# Nanobody mutations against an aminotransferase class I/class II large domain-containing protein

The target is an aminotransferase class I/class II large domain-containing protein from leotiomyceta.

Target sequence: MLVLNSPHNPVGKVFSTDELSAIGKLCVKHNTIIIADDVYGSLTYVPAKRMATLSPEIWNLTLTVGSAGKTSYATGWRIGFLIGPGHLIKYVAAAHMRICYSSLSPLQEACASGYQLAQEMGFWDKSREEMQGKINRFVQVLEELGLLYTDPQGGYFVLVKFSRLKFPKGYEFLSSVASRPRDFKLSWFLITELGLAAIPPSEFYLPENSHVAENFLRFAICKDDSVLEDAKERLRGLKKYLG

Starting nanobody, numbered sequentially along the chain: QVQLVESGGGLVQAGDSLRLSCAASGRGAGIYPMGWFRQALGKEREFVAVIGRMGLLSYYTDSVKGRFTISRDNAKNTVYLQMNSLKPEDTAVYYCARSRGVSDDPDEQRRLVDYWGQGTQVTVSS

Co-folded model of the target and the binder:
């Protein structure tokens, strides 16, 4: 079984058609089931294909996972969906009845109608343009401060490198934070001193590789413009701590 | 597909200046970090310069620092490399690159490249 995450959380990578085709050919050769985690699939800023659309053979091996909450900014909605061939779907439906309470039928119908209307109104193109504009405004502050960053190919996460940030001498961290990797200390420092929330990414890595992420924080850019502008001003408060 | 088209290469003498251009076009081109790499005959492709999405952050390899300037015009989605005081050792094929971020480590910066141009030859005679 292969799990494919594109756009990737937290890196923002979107696989190219050539990369997907190469993966797909290997999966067909080895009869490997593909779980395509596509929860950010409507927020791609580069050419993107869905794994299941590449060929009938790949379709027959692929379950595509989506979320109405993540793709429509309706994060309070607990509606996920699966798209795939009937011979795979029937086994997932049986497991779902035993493990989870299902979503309400009226909310599922509202979600389906919302997707149909969104497509008819060009909502997805507009949402991509708005998110790119938010990323541009956020990245401008990072460049003003000389902070290194990753630029997402999809989704709404930006990784920012804080190698240059120096904690004040003798700074006291909460005891549960003091024993954690540097990215947890960075997260604590930013929220405590600047009121700025960002997620430490080291838990997305295997323990032997977590040091790669220690100097990064993950920022979510999907906030209202006023919240984003406030975050930009708070980021400028870092200047006195940058070496 | 995103396409990167370099121009402005040529044959010049040591001490001369040259300006390279790279226009980004095609579906999904957008405004992203951009850079220049170069490859001399028989050598590996090496990092030269990178500029951030907004044009406010740039880095250079040590051998070109102070002589080369990277800049961009986002209205034209074009990045430039102004190369001054050219030396014979600057002779190479120069590649435009689009990047998934900005790094000050040449190896990290190379790994961040998602699209390459076809390259333009710069030859500096003594």
């Amino acid at each position: 079984m292969l799990v494919l995450n594109s756009p990737h959380n937290p890196v923002g990578k979107v696989f190219s058609t050539d990369e997907l085709s190469a993966i797909g050919k290997l999966c067909v050769k080895h009869n490997t089931i593909i779980i395509a985690d596509d929860v950010y699939g409507s927020l791609t800023y580069v050419p993107a294909k869905r794994m299941a659309t590449l060929s009938p053979e790949i379709w027959n091996l692929t379950l595509t996972v989506g979320s109405a909450g993540k793709t429509s900014y309706a994060t309070g909605w607990r509606i996920g969906f699966l798209i795939g061939p009937g011979h795979l779907i029937k086994y997932v439906a049986a497991a779902h009845m035993r493990i989870c309470y299902s979503s309400l039928s009226p909310l599922q119908e509202a979600c389906a109608s919302g997707y149909q209307l969104a497509q008819e109104m060009g909502f997805w193109d507009k949402s991509r343009e708005e998110m790119q504009g938010k990323i541009n405004r956020f990245v401008q502050v990072l460049e003003e401060l000389g902070l290194l960053y990753t630029d997402p190919q999809g989704g709404y996460f930006v990784l920012v490198k804080f190698s240059r940030l120096k904690f004040p001498k003798g700074y006291e961290f909460l005891s549960s934070v003091a024993s954690r990797p540097r990215d947890f200390k960075l997260s604590w420092f930013l929220i405590t001193e600047l009121g700025l929330a960002a997620i430490p990414p080291s838990e997305f890595y295997l323990p032997e590789n977590s040091h790669v992420a220690e100097n990064f924080l993950r920022f979510a850019i999907c906030k209202d413009d006023s919240v984003l502008e406030d975050a930009k001003e708070r980021l400028r408060g870092l200047k006195k701590y940058l070496g | 597909q995103v396409q990167l088209v370099e121009s402005g290469g040529g044959l010049v003498q040591a001490g001369d200046s040259l300006r390279l251009s790279c226009a980004a076009s095609g579906r999904g081109a957008g405004i992203y970090p951009m850079g220049w790499f170069r490859q001399a005959l028989g050598k590996e492709r090496e990092f030269v310069a990178v500029i951030g999405r907004m044009g406010l952050l740039s880095y250079y390899t040590d051998s070109v620092k102070g002589r080369f300037t990277i800049s961009r015009d986002n209205a034209k989605n074009t990045v430039y490399l102004q190369m001054n005081s050219l030396k014979p050792e600057d002779t190479a094929v120069y590649y435009c690159a689009r990047s998934r971020g900005v790094s000050d480590d040449p190896d990290e910066q190379r790994r961040l490249v998602d699209y390459w141009g076809q390259g333009t030859q710069v030859t500096v005679s003594s």

All structures and binding outcomes here are computational predictions, not measurements.

## 1. E108D

With E108D in CDR3, the mutant is predicted to be a poorer binder than the starting design. E108 forms a salt bridge with target K161, whereas D108 makes no lasting contact. Aspartate keeps the charge but is one methylene shorter, which probably leaves the lysine out of reach. The starting design remains the current lead.

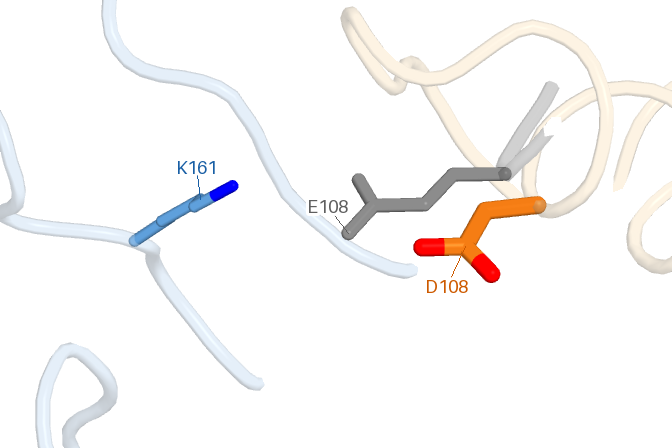
E108D beside target K161, with the old side chain in gray, the new one in orange and target residues in blue. These views use one predicted model apiece and draw its polar contacts as dashes; the text counts only contacts that most of the models share.

## 2. R53W and R100N

For R53W in CDR2 with R100N in CDR3, the predicted binding verdict is strongly unfavorable. In the current lead, R53 forms a salt bridge with target D151, hydrogen-bonds to N136 and rests against V139. Binder R100 pairs backbones with target D151 and lies against Q153.

The mutant cannot be placed reliably on the target, so its contacts are unknown. Removing two positive charges near an aspartate is a plausible cause, but neither mutation is tested alone. Both are dropped.

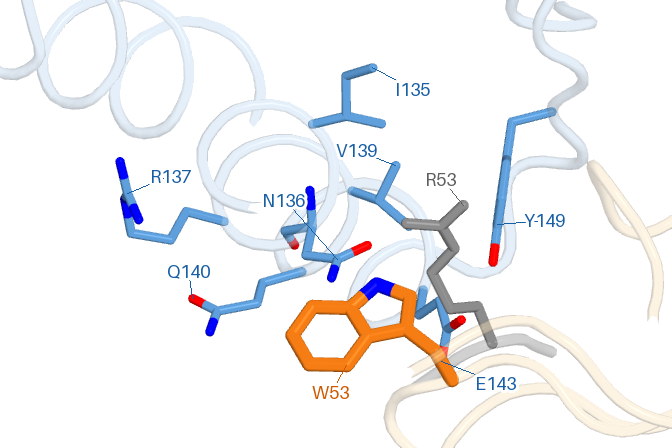
R53W among target residues including I135, N136, V139, E143 and Y149.

## 3. M54F and L57I

Together, the CDR2 mutations M54F and L57I leave predicted binding about where it was. Like the methionine, F54 covers target N136, V139, Q140 and E143 and keeps a backbone hydrogen bond to E143. I57 retains the contacts with target E143 and G146 and adds L147.

Elsewhere, binder V102 reaches target L148 and binder D104 forms a salt bridge with target K161, while binder R53 stops packing against target N136 and V139. These gains and losses may cancel. The current lead is unchanged.

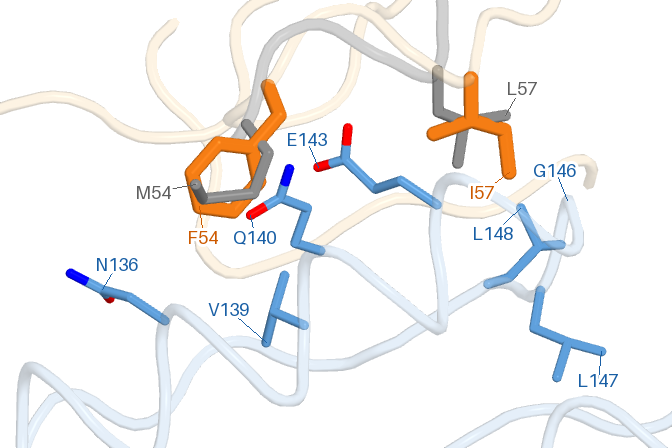
M54F and L57I beside target N136, V139, Q140, E143, G146 and L147.

## 4. P33E

The binder bearing P33E in CDR1 is predicted to engage the target more tightly than the current lead does. Proline lies against target Y149 and D151. Glutamate stays against Y149 and adds a hydrogen bond to it, though its negative charge sits close to target E143 and D151.

Binder D104 takes over the salt bridge to target K161 from E108, and binder V102 gains contact with target L148. Binder Y32 and M54 lose contact with target D151 and V139, respectively. The new hydrogen bond and these shifts may outweigh the repulsion. This mutant becomes the current lead.

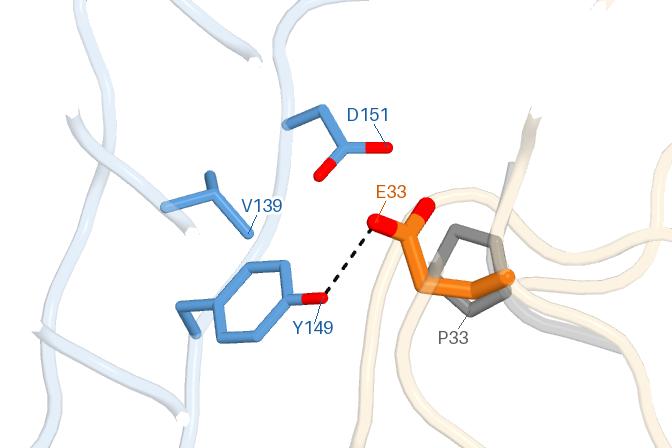
P33E beside target V139, Y149 and D151.

## 5. L56N and D104T

If the binder takes on L56N in CDR2 and D104T in CDR3, its engagement will likely be severely impaired. N56 keeps the backbone hydrogen bond to target E143 but loses the leucine's packing against it. D104 lies against target L148 and forms a salt bridge with K161, whereas neutral T104 only grazes L148. Either loss could matter, and the pair does not separate them. Neither mutation is kept.

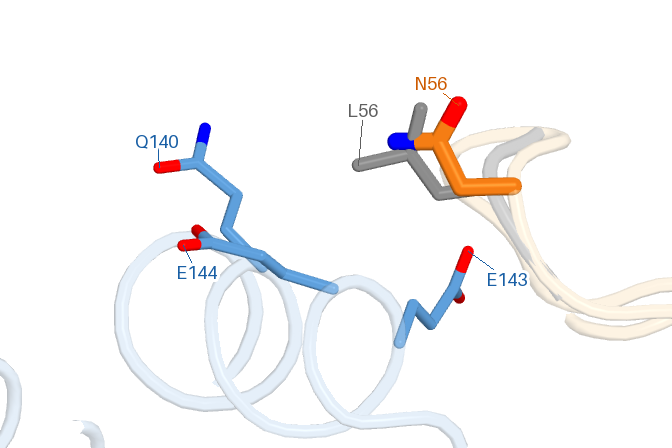
L56N beside target Q140, E143 and E144.

## 6. Y32R and S99T

Y32R in CDR1 with S99T in CDR3 likely makes a better binder than the current lead. Y32 only brushes target Y45 and Q132, while R32 forms a salt bridge with target D151. Binder S99 has a marginal contact with that aspartate, and T99 has no consistent partner.

Binder E33 is no longer close to the charge of target D151. Binder L57 gains contact with target L148 and Y149, and binder R100 trades packing against target Q153 for a hydrogen bond to the P152 backbone. The new charge pairing is an appealing explanation, although Y32R is not tested alone. Both mutations enter the current lead.

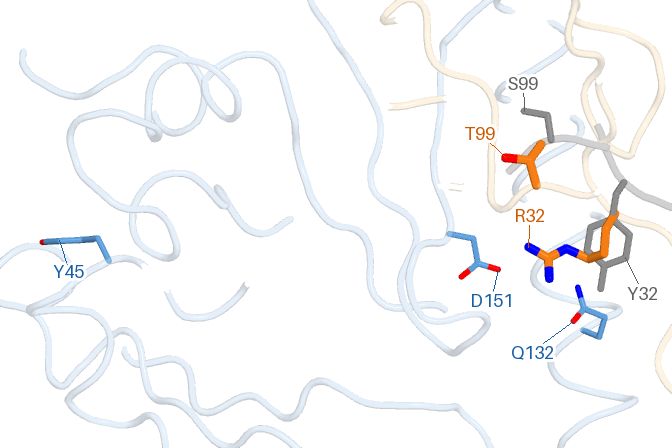
Y32R and S99T with target Y45, Q132 and D151.

## 7. L56P

Looking at L56P in CDR2, the computed binding verdict is strongly unfavorable. L56 lies against target E143 and hydrogen-bonds to it through the backbone. No dependable bound arrangement emerges for the mutant, so any explanation is an inference. Proline has no backbone NH to donate and restricts the loop's shape, either of which could disturb the hold on E143. L56 stays.

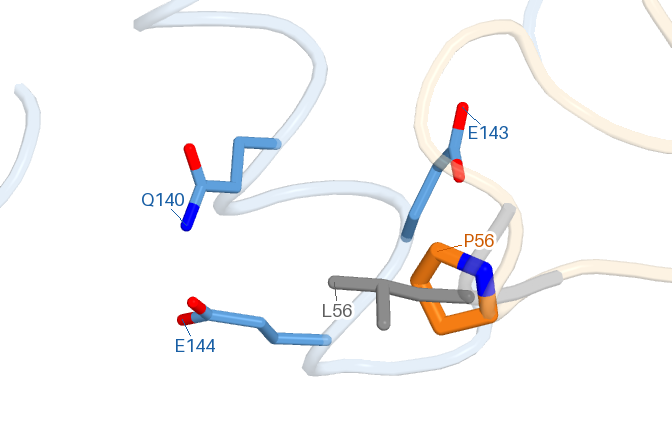
L56P beside target Q140, E143 and E144, with the mutant laid onto the earlier design's pose.

## 8. E33I and R110L

E33I in CDR1 and R110L in CDR3 together boost predicted binding. I33 gives up the glutamate's hydrogen bond to target Y149, but lies against both Y149 and D151 and hydrogen-bonds to D151 through its backbone. Binder position 110 has no stable target contact before or after.

Binder R32 adds hydrogen bonds to the backbone of target D151 and P152, and binder R53 adds one to target Q132. The contacts that binder L57 and R100 gained in mutant 6 disappear. An uncharged side chain at position 33 plausibly suits this aromatic and acidic patch, though an indirect effect of R110L cannot be excluded. This mutant becomes the current lead.

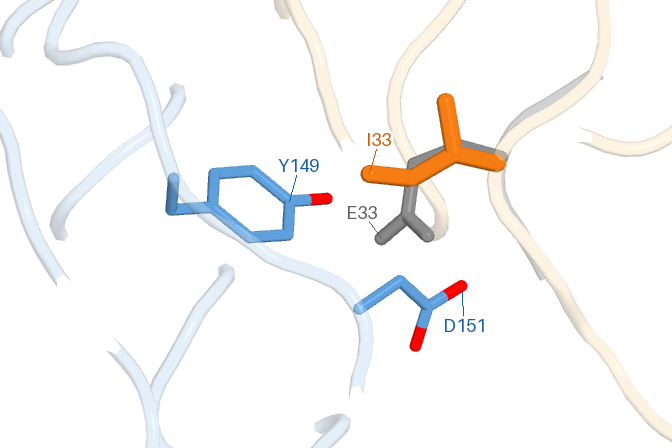
E33I beside target Y149 and D151, with the old binder laid onto the new pose.

## 9. R53Q

The binder bearing R53Q in CDR2 is expected to engage the target less tightly than the current lead does. Glutamine keeps the hydrogen bond to target N136 and the backbone bonds to E143 and Y149. It loses the salt bridge with D151, the hydrogen bond to Q132 and the packing against I135, V139 and D151.

Binder R32 picks up target Q132 and N136 but releases the backbone of D151 and P152, and binder I33 loses its hydrogen bond to target D151. This single mutation suggests that the arginine's length and charge also help organize CDR1. R53 stays.

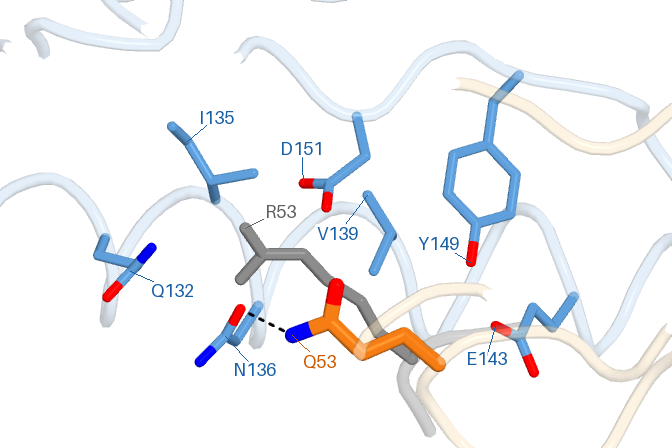
R53Q among target Q132, I135, N136, V139, E143, Y149 and D151.

## 10. R32K and R53F

With R32K in CDR1 and R53F in CDR2, engagement will likely be greatly impaired. K32 keeps the salt bridge with target D151 and gains a hydrogen bond to N136, but loses the bonds to the backbone of D151 and P152. F53 rests against target N136 and keeps its backbone bonds, but the arginine's salt bridge and side-chain hydrogen bonds are gone.

Binder I33 also loses its hydrogen bond to target D151, and binder M54 leaves target N136. Neither replacement offers arginine's broad hydrogen-bonding group, which may explain the drop. Both are rejected.

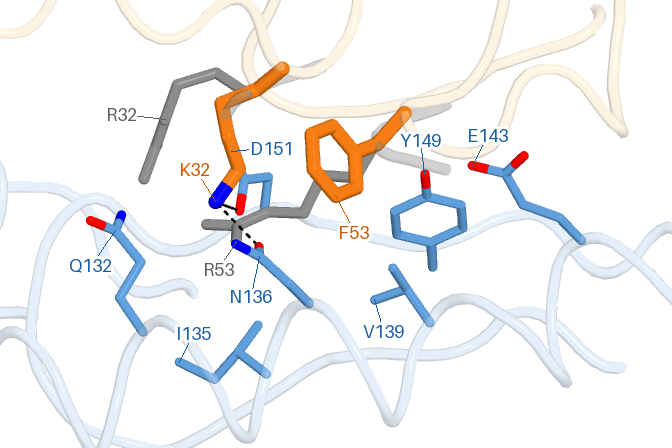
R53F and R32K with target Q132, I135, N136, V139, E143, Y149 and D151.

## 11. R100H

With R100H in CDR3, the binder is likely on par with the current lead. Histidine preserves the backbone pairing with target D151. It trades contact with Q153 for contact with V11 and G12, and hydrogen-bonds to the backbone of V11 and D151. Binder R98 also reaches target V46. The added contacts bring no clear predicted benefit, so the shared backbone pairing may matter more. R100 stays.

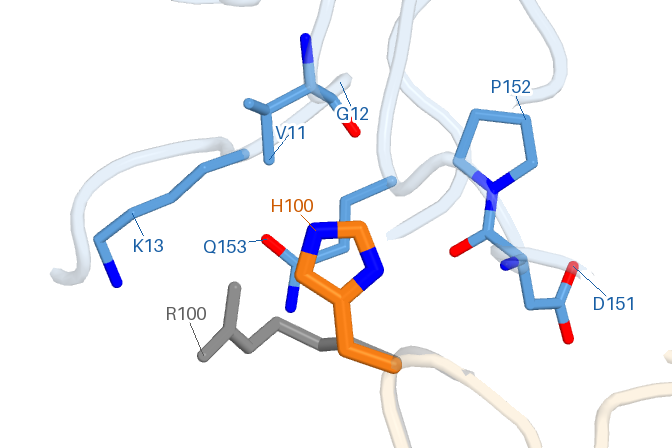
R100H among target V11, G12, K13, D151, P152 and Q153.

## 12. L56T

For L56T in CDR2, the predicted binding verdict is neutral. Threonine keeps the backbone hydrogen bond to target E143 and replaces the leucine's packing with a side-chain hydrogen bond to the same residue. That appears to be an even trade, so polarity alone at position 56 is unlikely to explain mutant 5. The current lead keeps L56.

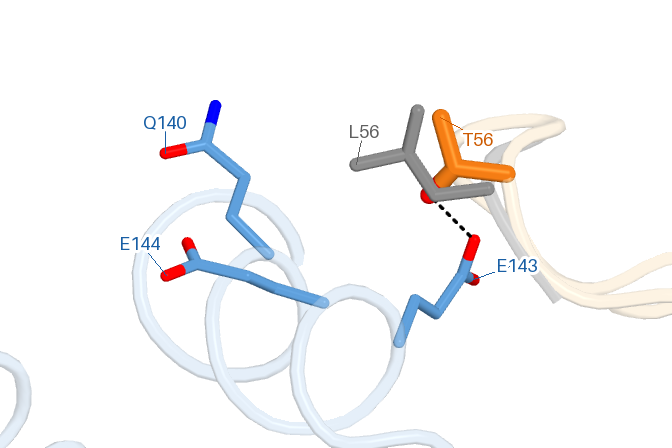
L56T beside target Q140, E143 and E144.

## 13. I33A and G52A

I33A in CDR1 with G52A in CDR2 reduces predicted binding. A33 keeps the backbone hydrogen bond to target D151 but no longer packs against Y149 or D151. G52 only skims target E143 and Y149, while A52 presses against E143.

Binder R32, R53 and L57 lose hydrogen bonds to target P152, Y149 and E143, respectively. A gap at position 33, crowding at position 52, or both could be responsible. Neither mutation is carried forward.

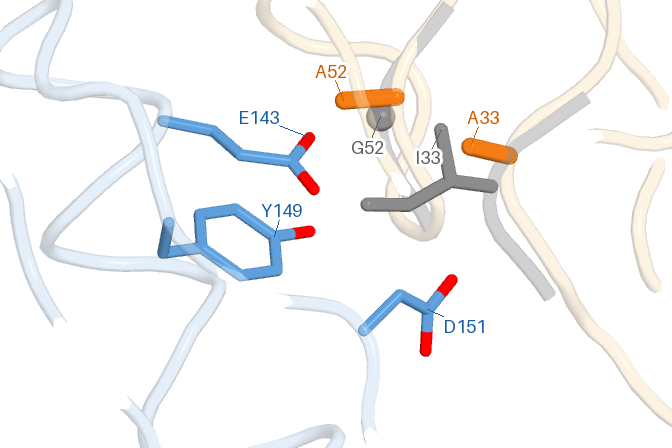
I33A and G52A with target E143, Y149 and D151.

## 14. S58T and T99V

The binder bearing S58T in CDR2 and T99V in CDR3 is predicted to engage the target about as tightly as the current lead does. Position 58 has no persistent contact in either form, and V99, like T99, only grazes target D151. Binder L57 gains contact with target Y149, to little apparent effect. Both mutations are conservative and peripheral, which fits the outcome. Neither is kept.

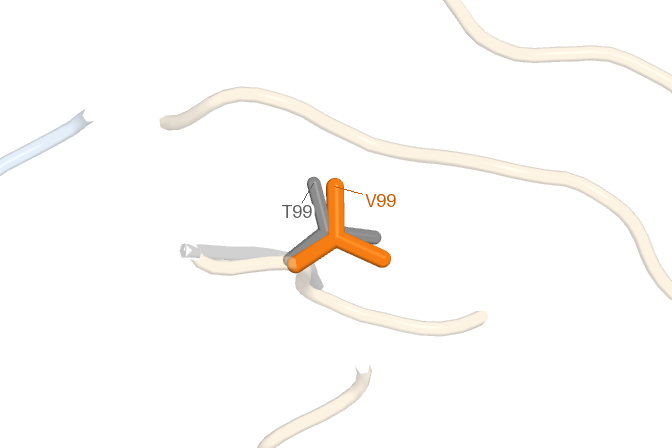
T99V, with no target residue close enough to be drawn.

## The best design and what the target favors

The best design is mutant 8, which carries Y32R, P33I, S99T and R110L relative to the start. It is predicted to bind far better than the starting nanobody, and its interface is modelled with confidence.

Final sequence: QVQLVESGGGLVQAGDSLRLSCAASGRGAGIRIMGWFRQALGKEREFVAVIGRMGLLSYYTDSVKGRFTISRDNAKNTVYLQMNSLKPEDTAVYYCARTRGVSDDPDEQLRLVDYWGQGTQVTVSS

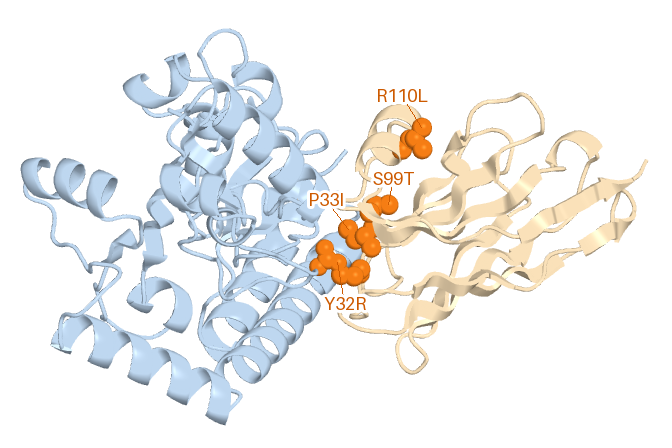
The whole final complex, with the target in pale blue, the binder in pale orange and the side chains that differ from the start as orange spheres.

The predictions favor a binder built around target D151 and E143. Arginines at binder positions 32 and 53 both pair with D151, and R53 also reaches the target helix at Q132, I135, N136 and V139. Position 33 does best in a design with isoleucine, whose uncharged bulk lies against target Y149 and D151.

Binder residues 53 to 57 hold target E143 through backbone hydrogen bonds, with some freedom in the side chains. Position 56 accepts leucine or threonine, and F54 with I57 is tolerated in the starting design. In CDR3, positions 100 and 102 pair backbones with target D151 and Y149, and position 100 accepts arginine or histidine. Binder positions 58, 99 and 110 offer little direct contact.

The predictions argue against replacing R53, placing proline at position 56, or shortening E108 where it reaches target K161. They also disfavor L56N with D104T, R32K with R53F, and I33A with G52A, although these results apply to the pairs and not to each mutation separately.